The target is a Fels-1 Prophage Protein-like family protein from Acinetobacter.

Target sequence: MLSSAVIAKTSSSVYSPAKGVICDKYICADKKGVSKKLTAKYLGTYKANKAFSQGDFDKSAFTLSNGVFCDTKTKLCHVDRYFENGHRSKIDRTTTDRLFKNK

Starting minibinder sequence: NEKEREVKRALKKFDEFIAEQGHASLVPDSVLKASKSERKKIKKKLIKRIEKMMLTDKERKEAIKLLKEFLNVLFN

Co-folded model of the target and the binder:
Amino acid sequence: MLSSAVIAKTSSSVYSPAKGVICDKYICADKKGVSKKLTAKYLGTYKANKAFSQGDFDKSAFTLSNGVFCDTKTKLCHVDRYFENGHRSKIDRTTTDRLFKNK
Amino acid sequence: NEKEREVKRALKKFDEFIAEQGHASLVPDSVLKASKSERKKIKKKLIKRIEKMMLTDKERKEAIKLLKEFLNVLFN
Repeated sequence: MLSSAVIAKTSSSVYSPAKGVICDKYICADKKGVSKKLTAKYLGTYKANKAFSQGDFDKSAFTLSNGVFCDTKTKLCHVDRYFENGHRSKIDRTTTDRLFKNK
Repeated sequence: NEKEREVKRALKKFDEFIAEQGHASLVPDSVLKASKSERKKIKKKLIKRIEKMMLTDKERKEAIKLLKEFLNVLFN
């Protein structure tokens, strides 16, 4: 049973509830980016309202709770959002494929 | 390089704190590429976003502190 372990280790809770949709514990996104509508659909309106309470934020380039960074402009997900010597981190193939269909 | 490592450390600390409070990532990637002249505008905008978040007063103060530390590292 992973429910308690997932709550205690939230960074590993990335999953796909439908084709082309990626969720973590706090947000859901599709190929167009983070979606309040999808977040409400799969995680509930309370979590959607809480996660989006900051108002206007960048939904087109986002970081999942496991650290994976996705960018709808490049259609790639990377293992983290950080730069090393001016370069993006390595591509996370699994997340990229699930979200952007291996683009 | 050393600046990139300091930026990474400061941003990671902020991002992890925000995620622990159950909120979506606050700092857009465009902030990482912003010029020094945009510093005041970015700071004001991000603080306003924190103020709209469902946080306790203690959590809000800590978020603003960590954000300011990150922006200082990023732009100095």

All structures and outcomes described here are computed predictions, and none has been tested by experiment.

## Mutant 1: D29L

Binder Asp29, in helix 2, rests against target Phe69 and forms a salt bridge with target Arg88. Replacing it with leucine is predicted to be neutral, so the starting design remains the incumbent. Leucine cannot form that salt bridge, but the mutant has no reliable modelled placement to show whether anything compensates.

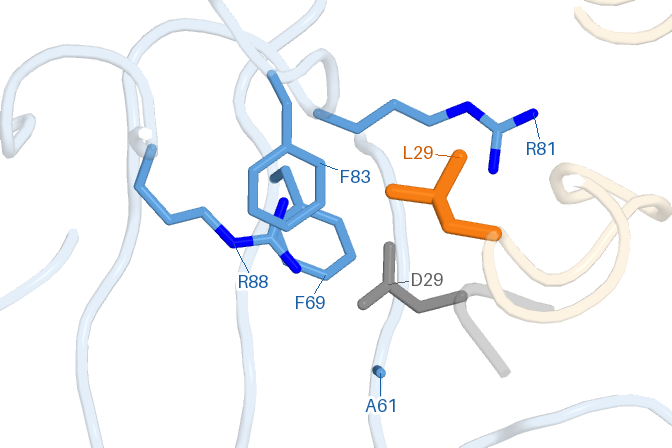
D29L, with the old side chain in gray, the new one in orange, and target residues including Phe69, Arg81 and Arg88 in blue. Dashes in these pictures mark polar contacts in a single prediction; the text counts only contacts that most of the models share.

## Mutant 2: A24M

In the loop after helix 1, binder Ala24 touches target Phe57 and hydrogen-bonds through its backbone to target Gln54. Methionine here is expected to help, and the mutant becomes the incumbent. The longer side chain reaches target Ile27, Val34 and Ala51 as well as Phe57, probably filling a hydrophobic pocket that a methyl group leaves mostly empty.

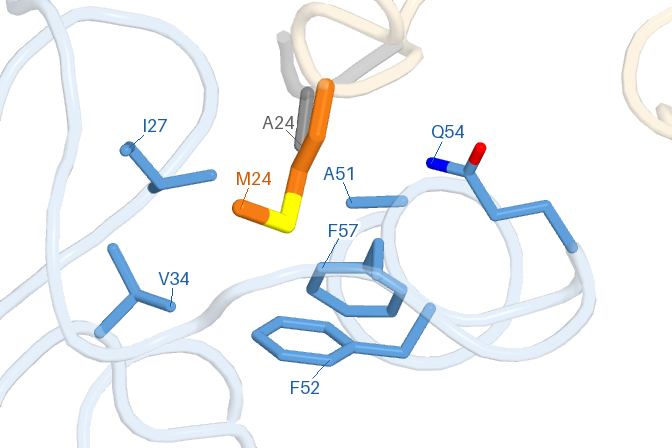
A24M among target Ile27, Val34, Ala51 and Phe57.

## Mutant 3: E20M

Binder Glu20, in helix 1, only grazes target Tyr26. The change to methionine is predicted to be deleterious and is dropped. The mutant cannot be placed on the target with confidence, and so faint an original contact does not explain the setback.

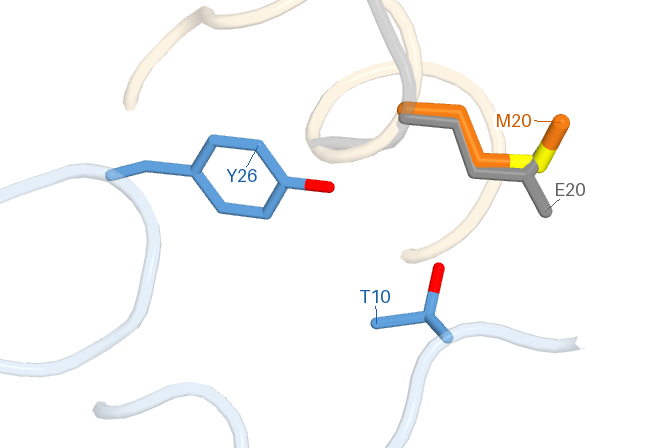
E20M laid onto the earlier design's pose, with target Thr10 and Tyr26.

## Mutant 4: H23Q

The binder's loop residue His23 lies against target Lys50 and hydrogen-bonds to its backbone. With glutamine the prediction is neutral, and histidine stays. Gln23 keeps the hydrogen bond and adds another to target Ser53. Elsewhere, the backbone of binder Met54 gains a bond to Ser53, while binder Leu26 loses touch with target Gln54. These gains and losses may cancel.

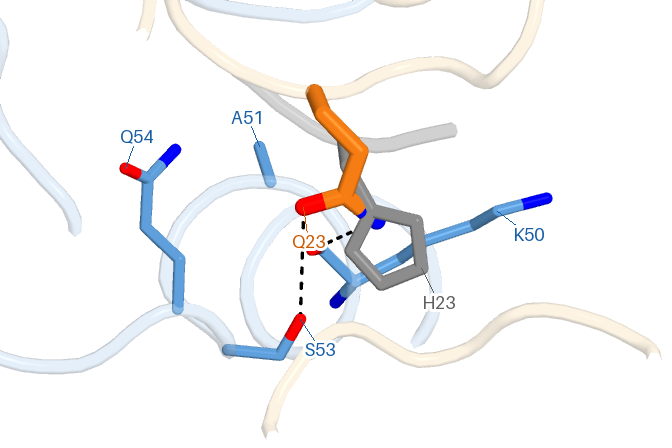
H23Q beside target Lys50, Ser53 and Gln54.

## Mutant 5: E4S/D29P

Binder Glu4, in helix 1, touches target Glu84 and bonds to the backbone of target Asn85. In the incumbent, binder Asp29 meets target Phe69 and pairs with target Arg81 and Arg88. Together the substitutions are expected to hurt, and neither is kept. No dependable pose emerges. Lost salt bridges, proline strain in helix 2 or the shorter reach of serine could each contribute.

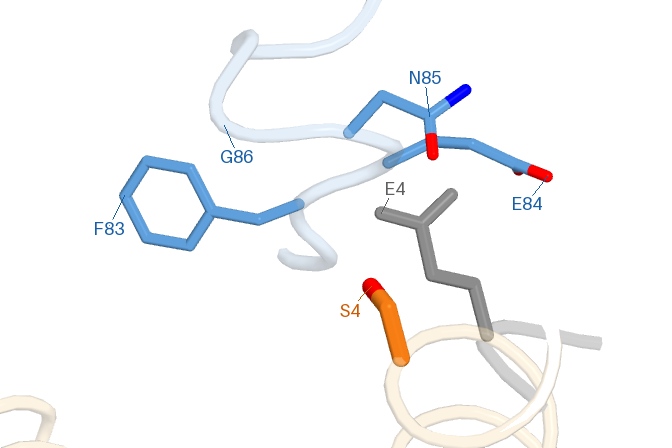
E4S near target Glu84, Asn85 and Gly86.

## Mutant 6: K8R/D29S

Binder Lys8, in helix 1, forms a salt bridge with target Asp80 and leans on target Tyr82, while binder Asp29 engages target Phe69, Arg81 and Arg88. This pair of substitutions is predicted to be deleterious, so the incumbent stands. The mutant's placement is uncertain. It is tempting to blame the missing carboxylate, but D29L removes it at no evident cost in the starting design, and K8R is not tested alone.

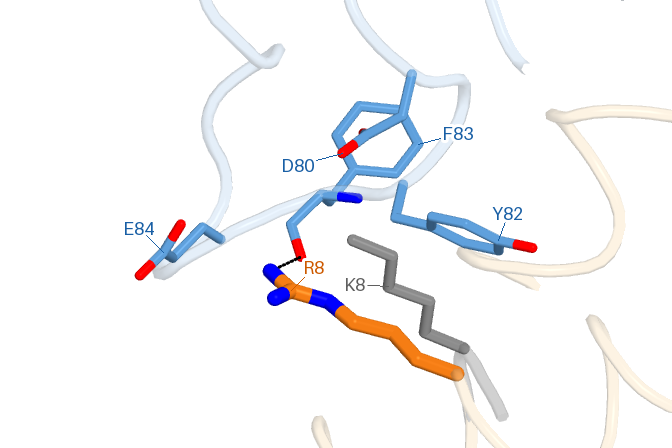
K8R with target Asp80, Tyr82 and Glu84.

## Mutant 7: A19I

Late in helix 1, binder Ala19 contacts target Tyr26. Isoleucine is predicted to be beneficial and is carried forward. Ile19 settles against target Thr63 and Ser65, and the backbone of binder Glu20 now bonds to Tyr26, although binder Leu26 leaves target Gln54. The larger, branched side chain plausibly covers more surface, since even polar residues offer carbon atoms for packing.

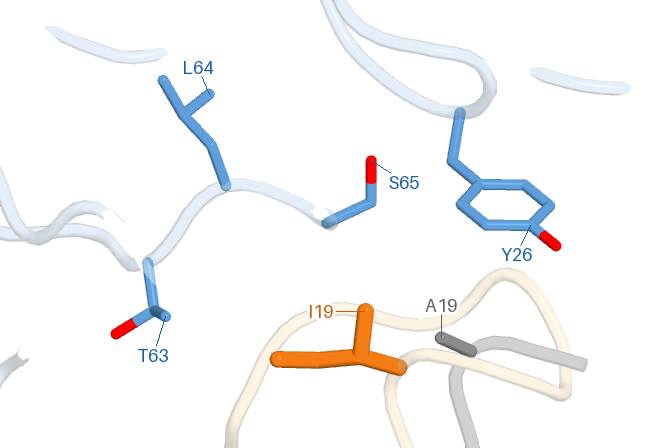
A19I alongside target Tyr26, Thr63 and Ser65.

## Mutant 8: N72D

Binder Asn72 sits in helix 4 and makes no lasting contact with the target. Aspartate is predicted to be neutral and is not adopted. It too stays off the interface, where the added charge presumably matters little.

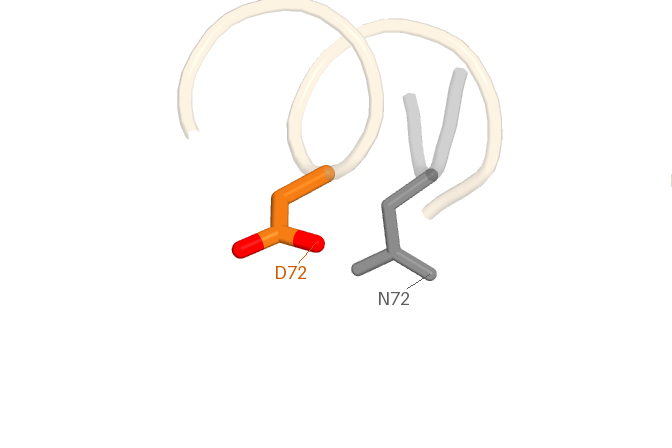
N72D, with no target residue near enough to draw.

## Mutant 9: L11Y

Binder Leu11, in helix 1, sits against target Tyr82. A tyrosine in its place is expected to hurt, so leucine is retained. Binder Tyr11 touches both Arg81 and Tyr82 of the target, but other contacts disappear: binder Glu4 with target Glu84, the hydrogen bond from binder Asp15 to Tyr82, and the salt bridge from binder Asp29 to Arg81. The bulky ring seems to disturb the surrounding network.

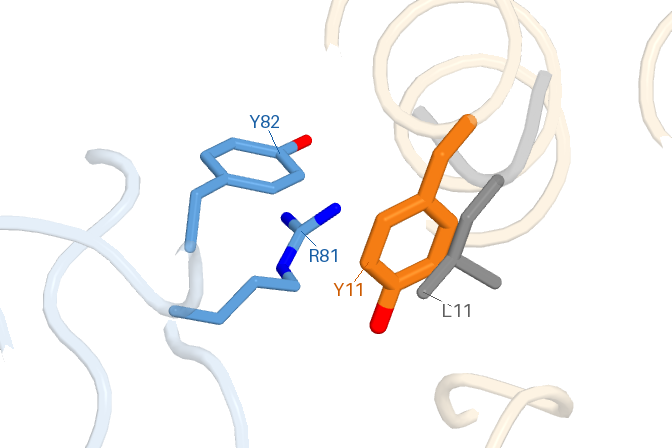
L11Y next to target Arg81 and Tyr82.

## Mutant 10: R49H

From helix 3, binder Arg49 hydrogen-bonds to the backbone of target Asp56. The predicted effect of histidine is neutral, leaving the incumbent unchanged. His49 bonds to the backbones of target Gln54 and Asp56 and rests on the latter, and binder Leu26 regains contact with Gln54. Either side chain can apparently serve this target loop, and more contacts need not mean a better design.

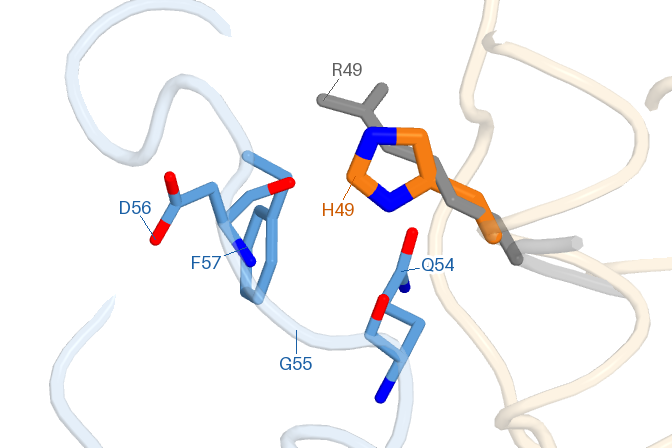
R49H with target Gln54, Asp56 and Phe57.

## Mutant 11: F14L/Q21N

Both positions are in the binder's helix 1, where Phe14 has no persistent target contact and Gln21 bonds through its backbone to target Lys50. The combination is predicted to be strongly beneficial, and both substitutions enter the incumbent. Leu14 remains off the interface, Asn21 keeps the bond, and binder Gly22 gains a backbone-to-backbone hydrogen bond with target Ala51. The end of the helix may now seat the following loop better, but neither substitution can be credited separately.

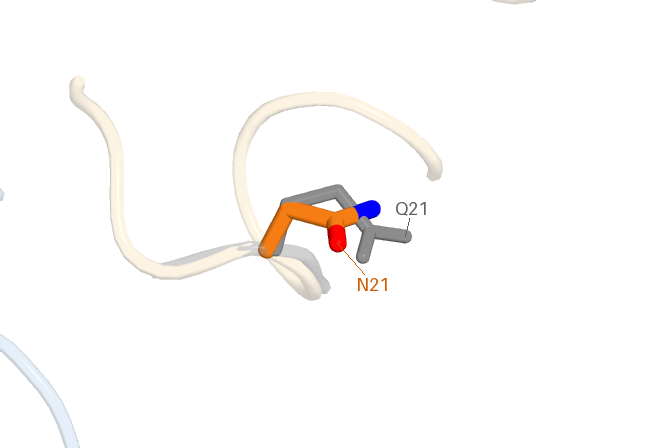
Q21N, with no target residue within drawing range.

## Mutant 12: N72D

The helix 4 substitution recurs in the new incumbent, where binder Asn72 still has no regular partner on the target. It is expected neither to help nor to hurt, and asparagine stays. As before, Asp72 forms no stable contact across the interface.

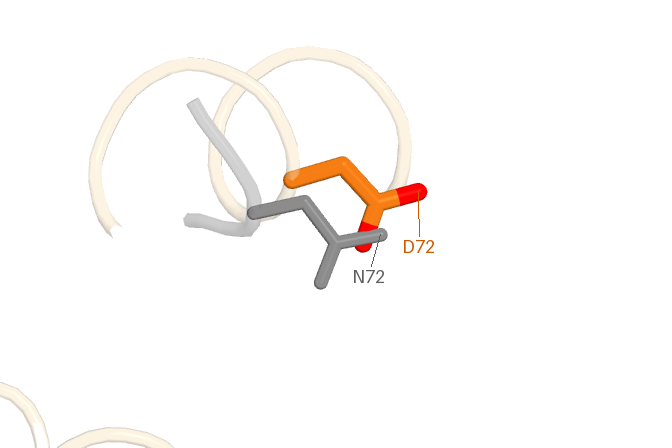
N72D, without any target residue close enough to show.

## Mutant 13: E51N

Binder Glu51, in helix 3, does not consistently touch the target. Asparagine is predicted to be neutral and is left behind. It finds no steady partner either, which suggests that the interface does not depend on this charge.

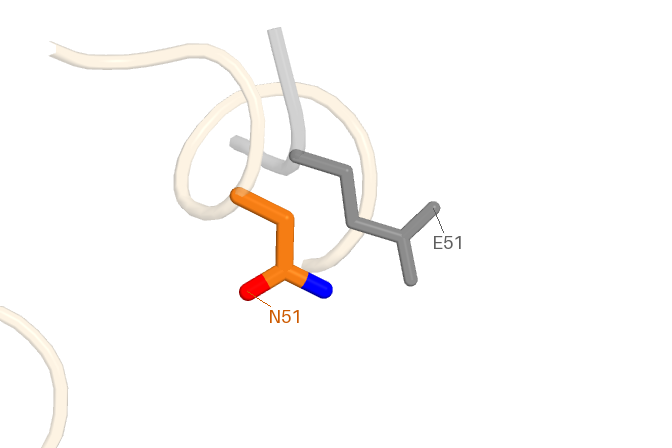
E51N, with no target residue near enough to appear.

## Mutant 14: L11E

This substitution puts glutamate where binder Leu11 meets target Tyr82. It is expected to hurt badly, and the incumbent is kept. The mutant has no trustworthy pose from which to read contacts. A likely cause is the cost of stripping water from a carboxylate at a site that suits a nonpolar side chain.

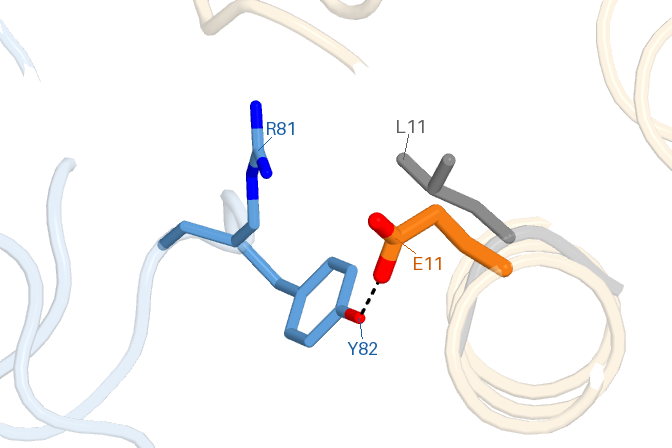
L11E beside target Arg81 and Tyr82.

## Mutant 15: I18L

Binder Ile18, in helix 1, has no sustained contact with the target. Its isomer leucine is predicted to be beneficial and joins the incumbent. Leu18 has no such contact either, and the changes appear elsewhere. The backbone of binder Ser25 bonds to target Gln54 and binder Met54 reaches target Asn49, while the bonds from binder Gly22 to target Ala51 and from binder His23 to target Ser53 are lost. Repacking within the binder may shift its loops, though this exchange does not clearly explain the gain.

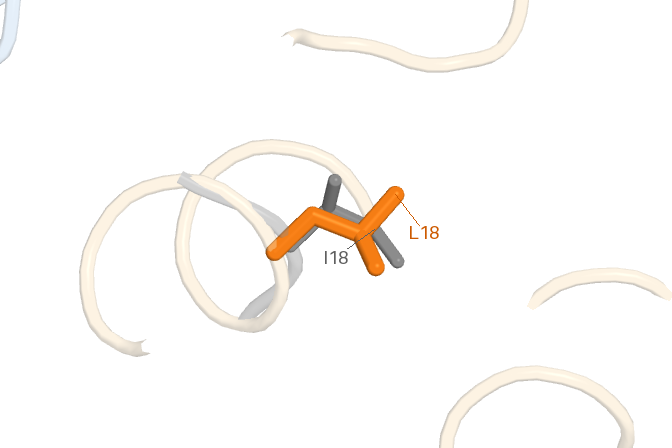
I18L, with no target residue close enough to draw.

## Mutant 16: L11Q/S25D

Binder Leu11 contacts target Tyr82, and the binder's loop residue Ser25 bonds through its backbone to target Gln54. The double mutant is predicted to be deleterious and is discarded. Gln11 still touches Tyr82, Asp25 bonds to target Thr63 and pairs with target Arg81, and binder Asp29 gains contact with target Phe83. However, Arg81 loses its salt bridge to binder Asp15 and its bond to the backbone of binder Val27. Asp25 may compete for that arginine, or the more polar residue at position 11 may be responsible.

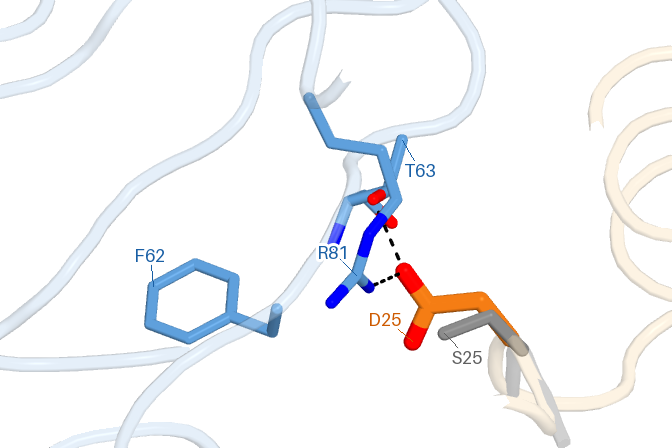
S25D near target Phe62, Thr63 and Arg81.

## Mutant 17: M53V

In the loop after helix 3, binder Met53 lies against target Gln54. Valine is predicted to be strongly deleterious, so methionine remains. Val53 still touches Gln54, but neighbouring binder Met54 loses its packing against target Asn49 and Ser53. Branching close to the backbone may reshape the loop and pull that neighbour away.

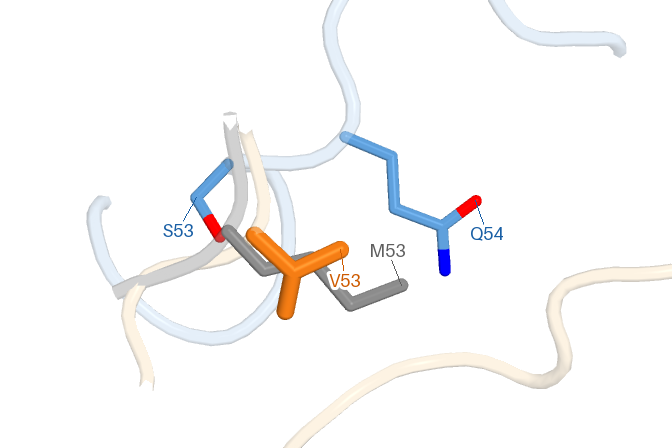
M53V with target Ser53 and Gln54.

## The resulting design

The best design overall carries F14L/I18L/A19I/Q21N/A24M. It is predicted to be far better than the start, and its interface is modelled with confidence.

Final sequence: NEKEREVKRALKKLDEFLIENGHMSLVPDSVLKASKSERKKIKKKLIKRIEKMMLTDKERKEAIKLLKEFLNVLFN

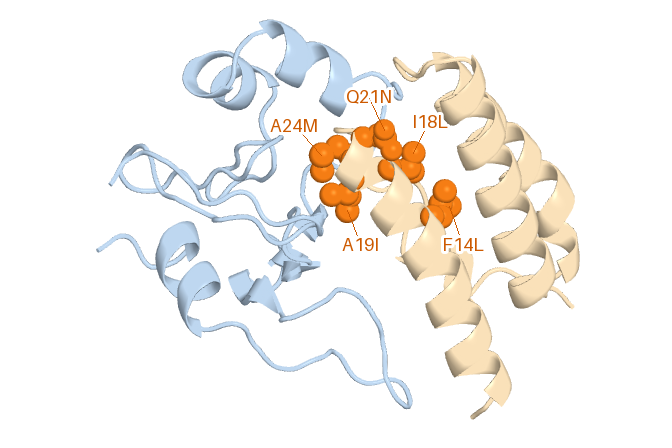
The whole final complex, with the target in pale blue, the binder in pale orange and the side chains that differ from the start as orange spheres.

## What this target wants

The predictions favor a long hydrophobic side chain at binder position 24, where methionine meets target Ile27, Val34 and Phe57, and isoleucine over alanine at position 19, against target Thr63 and Ser65. They also favor binder Leu18 and the Leu14/Asn21 pair, perhaps for positioning binder residues 20 to 27, several of which bond to the target through their backbone.

Target Tyr82 is met by binder Lys8, Leu11 and Lys12, with the medium-sized, nonpolar leucine preferred at 11. Binder Asp15 and Asp29 supply negative charge to target Arg81, and Asp29 also to Arg88, although the need for Asp29 is unproven. In the later binder loop, unbranched Met53 is favored against target Gln54, with binder Met54 spread over target Tyr46, Asn49, Lys50 and Ser53. Binder positions 23 and 49 each tolerate another hydrogen-bonding side chain, and the substitutions tried at 51 and 72 make little difference.

The predictions argue against tyrosine or glutamate at binder position 11, methionine at 20 and valine at 53. They also disfavor E4S/D29P, K8R/D29S and L11Q/S25D as pairs. New contacts that displace the existing partners of target Arg81 and Tyr82 appear to be a poor trade.